# Variants of a minibinder against Cmr5

Our target is the CRISPR type III-B/RAMP module-associated protein Cmr5, from Bacillales.

Target sequence: MKLIQHHYAEKAYQHVMNAKTNEENFSNQYGQLCHRFASMILTNGLRLTITFFEAKSKKGNAYQQFVQDIKETLDIQGDWSASNRNYLIKSRQALSASVWLKRYAESILKVEQGAENVEDIQ

Starting binder: SNKSVETIPVQDYSVVLKRDGDRAELIVVDPDGNEEVVMHLKGDLEHMRAAFRLIAAEVAEELQ

Folding the sequences together gives this model.
């Protein structure tokens, strides 16, 4: 258990702090994505999870920012959805990063698991 | 902006928050005194301390 976990802790901190500078509805939605990310990966796989978030992305909303933040954390460029060894590695890295995203959503954004953002329904 | 140093002892290791204004380094110090910077932080003190406490807890888990 070496310093690689601290890399994801640092990235998650940076992204969550940036999300905190936004208005409350945005930060609440971002925090909910932090909480749901790991379970969605385990249920649907990383590719489908990101595709779902991309389908919900709009200019300036939390889904758009979360997808960009995850791609940055995972160093994803081009076609990352291929079913090769890189995809499996990226999925494991995403799960590792998700631990820190959940921790910071609670401690920094003060967002608890289970809250919903009505804005996404419309 | 203020400078400060905060330390959480974790067994024979130490986790150190070395702050300069709105920026900080989290440093892990082993029992021999070797230092490693493990995170760079930016934000207000409350949020940097949250990361600091979480990293110290993670170091404690790794040492068990």
């Amino acid at each position: 258990m070496k310093l690689i976990q601290h890399h994801y802790a640092e990235k998650a901190y940076q992204h969550v702090m940036n999300a905190k500078t936004n208005e409350e509805n945005f930060s609440n939605q971002y925090g909910q994505l932090c909480h749901r990310f790991a379970s969605m990966i385990l249920t649907n796989g990383l590719r489908l999870t990101i595709t779902f978030f991309e389908a919900k992305s709009k200019k300036g909303n939390a889904y758009q920012q979360f997808v960009q933040d995850i791609k940055e954390t995972l160093d994803i460029q081009g076609d990352w959805s291929a079913s090769n060894r890189n995809y499996l590695i990226k999925s494991r890295q995403a799960l590792s990063a998700s631990v820190w995203l959940k921790r910071y959503a609670e401690s920094i954004l003060k967002v608890e698991q289970g809250a919903e953002n009505v804005e996404d329904i419309q | 902006s203020n400078k400060s140093v905060e330390t959480i002892p974790v067994q024979d290791y130490s986790v150190v928050l070395k702050r300069d204004g709105d920026r900080a380094e989290l440093i892990v110090v082993d029992p021999d005194g070797n230092e490693e910077v493990v995170m760079h932080l930016k934000g207000d003190l409350e949020h940097m301390r949250a990361a600091f406490r979480l990293i110290a807890a993670e170091v404690a888990e790794e040492l068990q």

Every structure and every effect on binding that we discuss comes from a computational prediction, and none has been measured.

## The binder's helix and fourth strand

Relative to the starting design, E62Q is predicted to bind better. Near the end of the binder's helix, E62 only grazes the target's M1, K2 and Q5, whereas glutamine settles against the target's L3 and I4. The two side chains are similar in size, so the likely explanation is that a neutral amide is easier to place beside hydrophobic residues than a charged carboxylate. This variant becomes our incumbent, the best design so far and the basis for the next mutation.

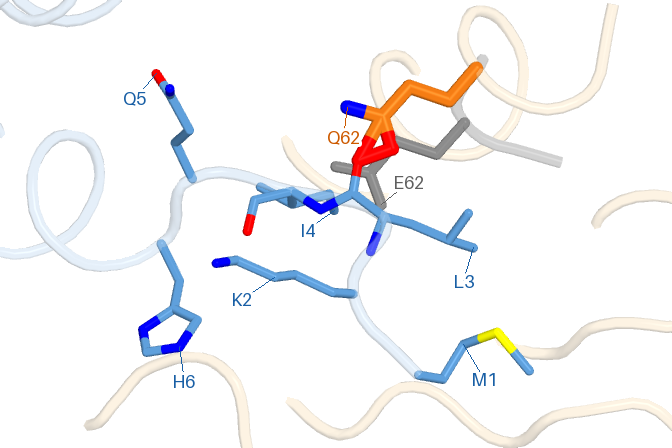
E62Q, with the old side chain in gray, the new one in orange and target residues M1 through H6 in blue. Only one of the repeated predictions is pictured each time, with dashes for its possible hydrogen bonds; a bond that most other predictions lack is treated as absent in the text.

Consider M39F, which is expected to worsen binding. From the binder's fourth strand, M39 lies against A9, E10 and Y13 on a target helix. Phenylalanine keeps A9 and E10 but loses Y13, perhaps because a rigid ring cannot follow this surface as a flexible chain can. We keep methionine.

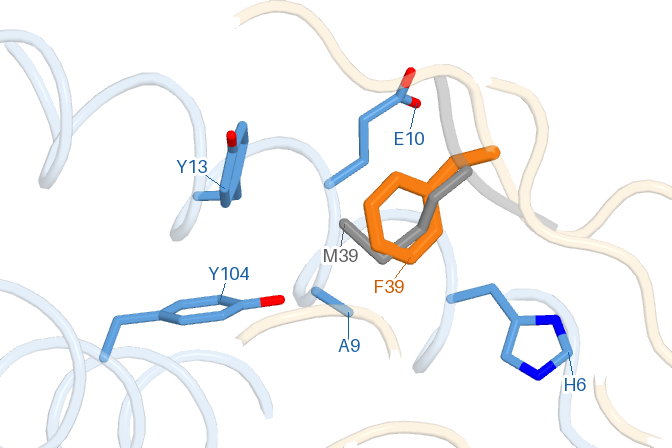
M39F beside target residues H6, A9, E10, Y13 and Y104.

Between the incumbent and the M39N variant, the better predicted binder is the incumbent, by a wide margin. The variant cannot be placed reliably on the target, so we have no new contacts to inspect. Presumably a short, polar asparagine is a poor substitute for methionine against the target's A9, E10 and Y13.

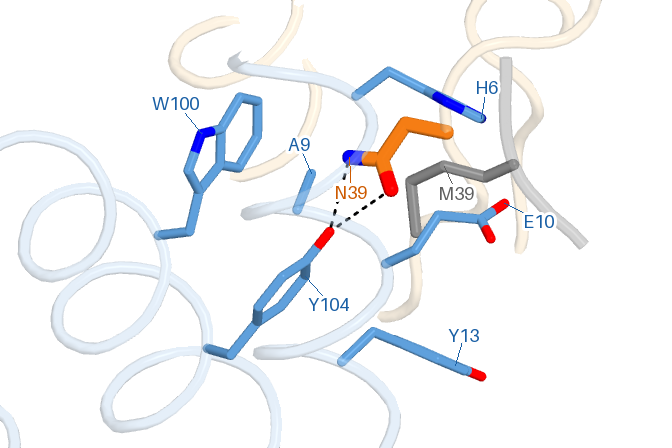
M39N with target residues H6, A9, E10, Y13, W100 and Y104.

Next is E61R, and the computed verdict is a greatly improved binder. On the binder's helix, E61 makes only marginal contact with the target's R103, and the new arginine sits close to that same residue. We would ordinarily expect two positive charges to repel, so the contacts do not explain this result. We carry E61R forward with E62Q.

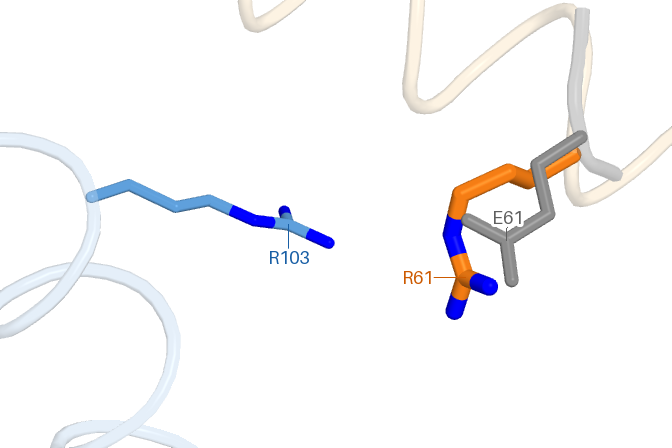
E61R and the target's R103.

Compared with this incumbent, Q62E is predicted to bind worse. Q62 now rests on the target's L3 and hydrogen-bonds to its backbone. Glutamate gives up both interactions and merely brushes the target's M1 and K2, although the binder's own Y13 gains contact with M1. An amide can donate a hydrogen bond while a carboxylate cannot, which may add to glutamine's advantage. Q62 stays.

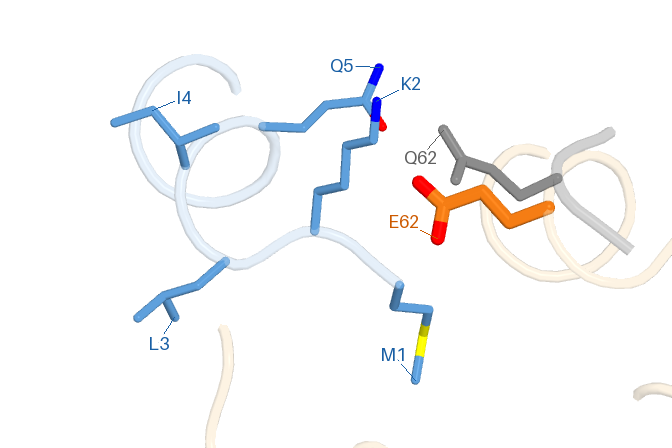
Q62E alongside target residues M1 through Q5.

Take L41I, which weakens the modelled binding. Both leucine and isoleucine at this strand position lean on the target's Y13, so the contacts alone give us no reason. Isoleucine branches closer to the backbone and may fit the ring less comfortably. We keep leucine.

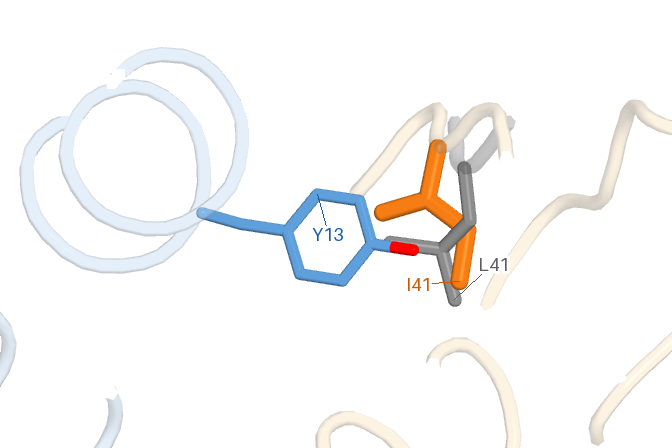
L41I next to the target's Y13.

Of the incumbent and the K42E variant, neither is predicted to be the better binder. Binder position 42 hydrogen-bonds to the target's Y13 through its backbone, before and after the mutation, which probably explains why reversing the charge matters so little. Elsewhere, the binder's Q62 picks up packing against the target's I4 and a hydrogen bond to its backbone, with no evident net benefit. K42 remains.

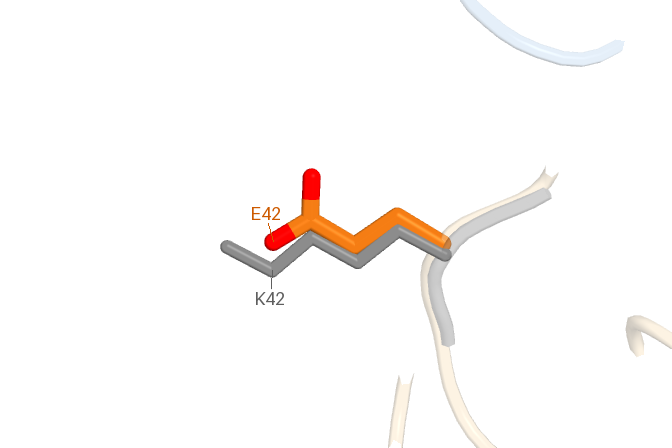
K42E, with no target residue near enough to be drawn.

## Along the binder's helix

We turn to H47D, where the predicted verdict is an improved binder. Early in the binder's helix, H47 touches the target's M17, K20 and I108. Aspartate lets go of I108, keeps M17 and K20, and forms a salt bridge with the lysine. The charge pair seems to be worth more than the lost packing. H47D joins E61R and E62Q in the incumbent.

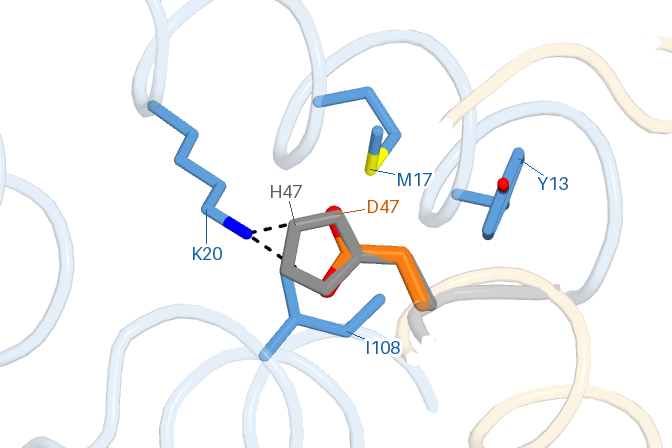
H47D among target residues Y13, M17, K20 and I108.

Against that incumbent, A51L is expected to bind far worse. The binder's A51 sets its methyl group directly against the target's Y13, and with leucine there is no trustworthy model of the complex. A reasonable inference is that the space is too tight for a larger side chain, even a hydrophobic one. Alanine stays.

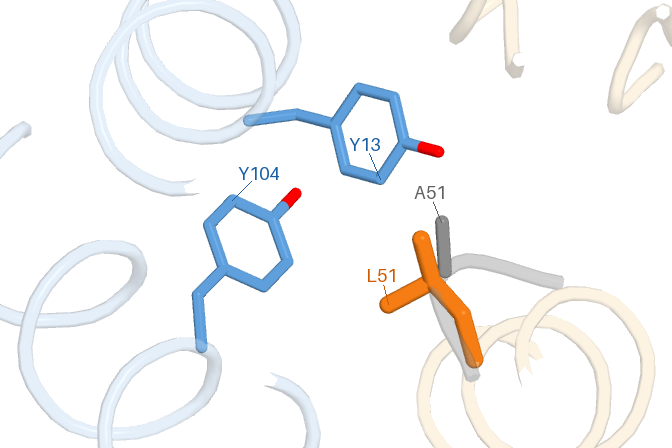
A51L with the target's Y13 and Y104.

Now consider Q62K, which leaves predicted binding about where it is. In the incumbent, Q62 lies against the target's L3 and I4 and hydrogen-bonds to the backbone of both. Lysine retains only the packing on L3, while the binder's A51 gains contact with the target's Y104. So those hydrogen bonds may be dispensable: what glutamine and lysine share, and glutamate lacks, is the contact with L3. We continue with glutamine.

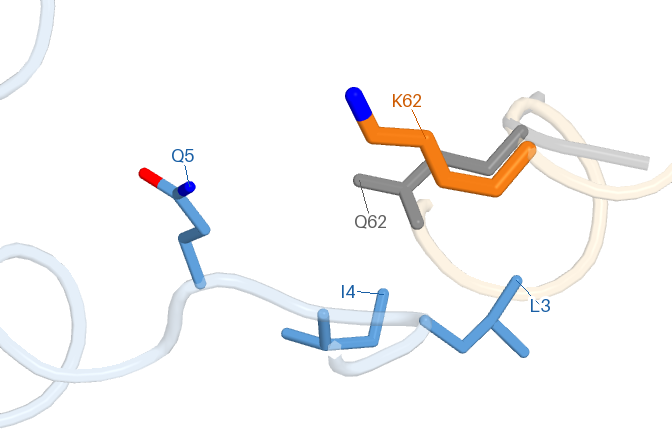
Q62K beside target residues L3, I4 and Q5.

## The fourth strand and the loop after it

Between the incumbent and the L41P variant, the prediction strongly favors the incumbent. Proline still touches the target's Y13, as leucine does, so we have to look beyond that contact. It lacks a backbone NH and restricts the chain's geometry, and it may distort a strand whose neighboring residues, H40 and K42, both make backbone hydrogen bonds to the target.

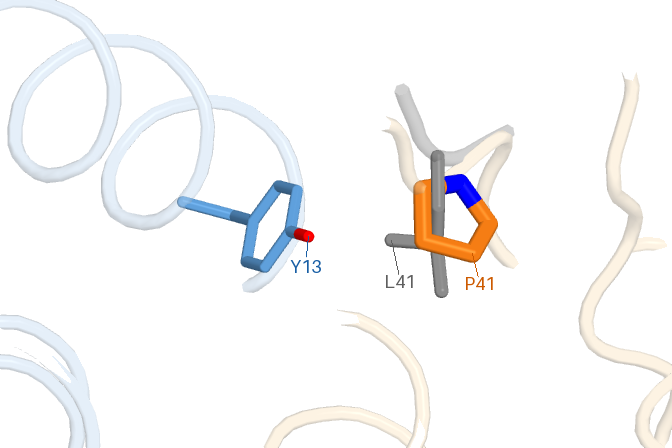
L41P and the target's Y13.

For V38Q, the computed verdict is an equivalent binder. The binder's V38 rests on the target's H6 and makes a backbone hydrogen bond to it, while glutamine hardly reaches it. Other contacts shift too: the binder's V37 and M39 take up H6, its A51 meets the target's Y104, and M39 loses the target's Y13. These gains and losses may roughly cancel. We retain valine.

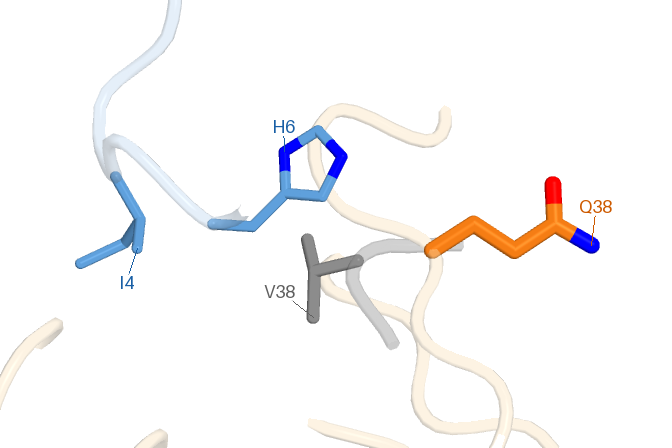
V38Q near target residues I4 and H6.

Relative to the incumbent, G43I is predicted to bind far worse. G43 sits in the loop between the binder's fourth strand and its helix, just skimming the target's Y13 and M17. The isoleucine variant has no dependable placement on the target. Glycine may permit a turn, or a close approach, that a branched side chain prevents, and it stays.

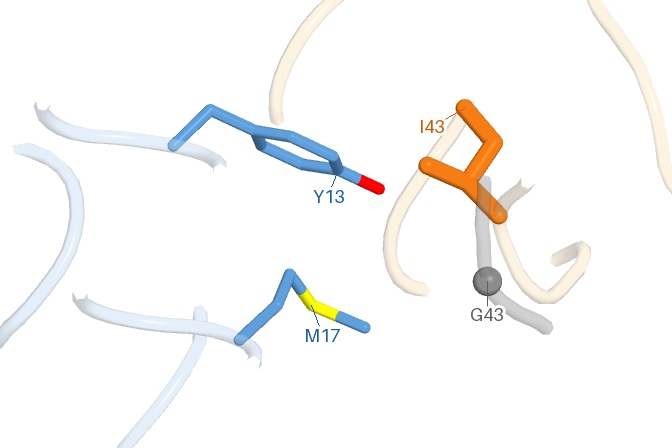
G43I with the target's Y13 and M17.

Consider G43K, which is expected to weaken binding greatly. Lysine does lie against the target's M17, which glycine only skims, and the binder's E46 gains a salt bridge with the target's K110. Added contacts do not account for such a loss. With two very different replacements faring badly, the loop probably needs glycine's flexibility or small size, and we keep G43.

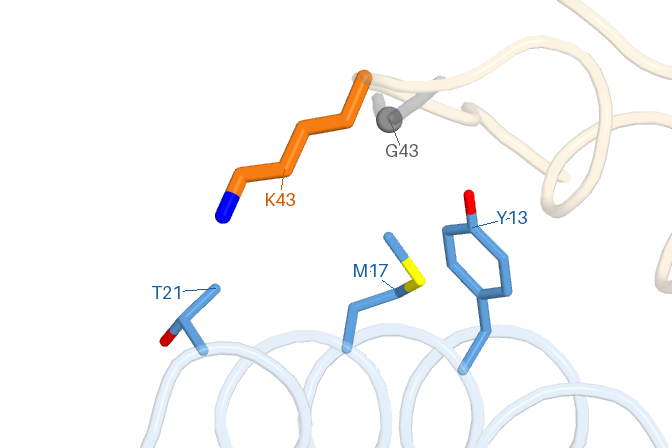
G43K beside target residues Y13, M17 and T21.

## Facing the target's N-terminus and first helix

Of the incumbent and the variant with Y13N in the binder, neither comes out ahead in predicted binding. This tyrosine is on the binder's second strand, where it touches the target's L3. Asparagine loses that contact and only grazes the target's M1. The binder's helix also covers L3, which may make the ring redundant. The incumbent is unchanged.

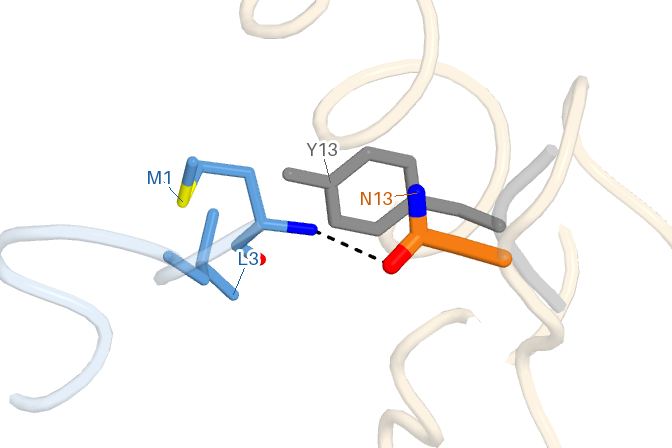
The binder's Y13N with target residues M1 and L3.

Next comes D47T, and the predicted verdict is an impaired binder. Threonine trades aspartate's salt bridge with the target's K20 for a hydrogen bond, keeps contact with M17, and adds the target's Y13 and I108. The binder's D44 now pairs with K20, but apparently this does not make up for the charge lost at position 47. We keep aspartate.

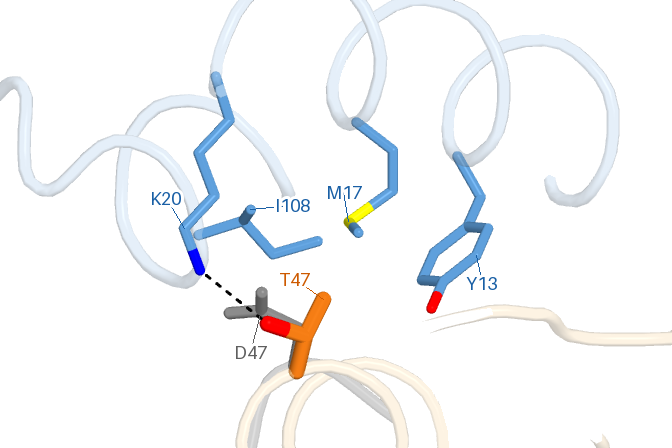
D47T among target residues Y13, M17, K20 and I108.

Compared with the incumbent, M48G is expected to bind far worse. Methionine and glycine alike have only a glancing contact with the target's Y13, so the interface offers no explanation. Glycine tends to destabilize helices, and removing methionine may also leave a gap in the binder's own packing. M48 stays.

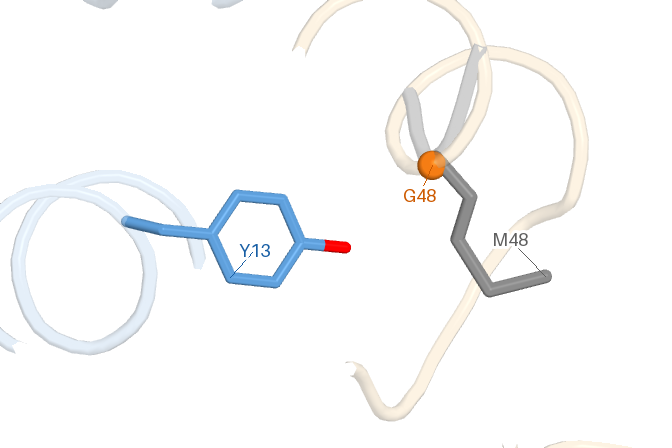
M48G and the target's Y13.

Take D47I, which sharply reduces the modelled binding. Isoleucine keeps aspartate's contacts with the target's M17 and K20 and adds Y13 and I108, but the salt bridge is gone. Notice the order: aspartate with a salt bridge, then threonine with a hydrogen bond, then isoleucine with neither. It suggests that a polar partner for K20 matters more here than broader packing. D47 remains.

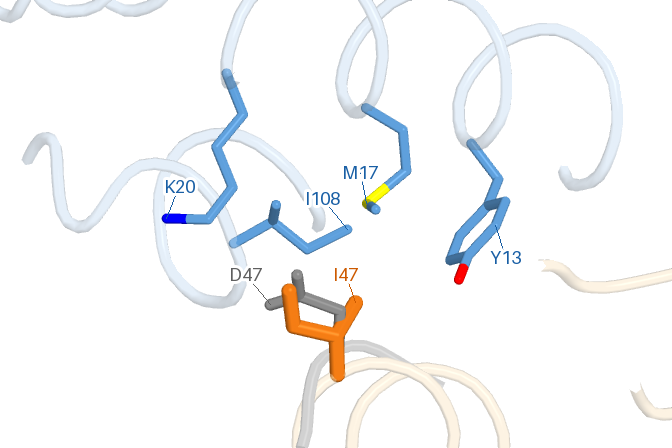
D47I with target residues Y13, M17, K20 and I108.

Between the incumbent and the E36D variant, the prediction has no clear preference. On the binder's fourth strand, E36 hydrogen-bonds to the target's H6. The shorter aspartate loses that bond and just brushes the target's K2. The bond seems to contribute little, perhaps because water can replace it. We leave E36 in place.

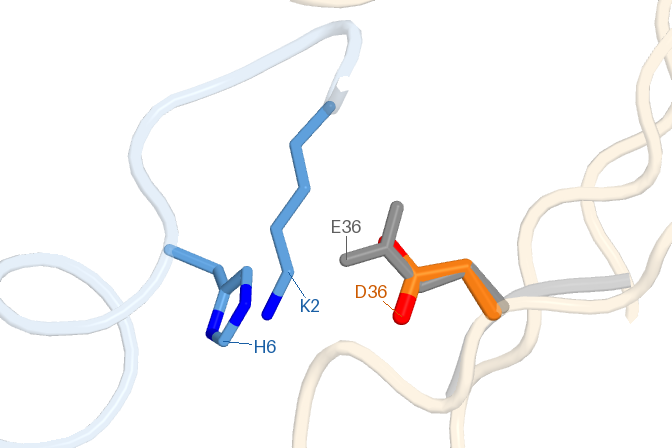
E36D near target residues K2 and H6.

## The whole interface

The best design in this series is H47D+E61R+E62Q, and it is predicted to bind far better than the starting design.

Final binder: SNKSVETIPVQDYSVVLKRDGDRAELIVVDPDGNEEVVMHLKGDLEDMRAAFRLIAAEVARQLQ

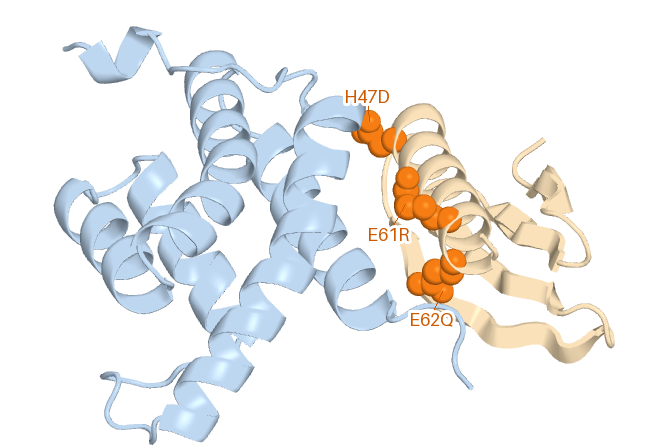
The final complex, with the target in pale blue, the binder in pale orange and the side chains of H47D+E61R+E62Q as orange spheres.

So what does Cmr5 want from a binder? The predictions favor a close fit around the target's Y13, supplied by a flexible methionine at binder position 39, leucine at 41 and a small alanine at 51. The binder's strand adds backbone hydrogen bonds from positions 40 and 42 to the target's E10 and Y13. Along the binder's helix, L54, I55 and E58 together cover the target's W100, R103 and Y104, with a salt bridge from E58 to R103, though no variant tests these three positions.

At one end of that helix, the predictions favor aspartate at 47, paired with the target's K20. At the other, they favor glutamine or lysine at 62, lying against the target's L3, and they strongly prefer arginine to glutamate at 61, for reasons the contacts do not reveal. Binder positions 13, 36, 38 and 42 each tolerate the one substitution tried.

The predictions count against phenylalanine or asparagine at 39, isoleucine or proline at 41, a neutral side chain at 47, added bulk at 51 and glutamate at 62. They also favor keeping the binder's G43 and M48, which scarcely meet the target but may hold the binder in the shape that fits it.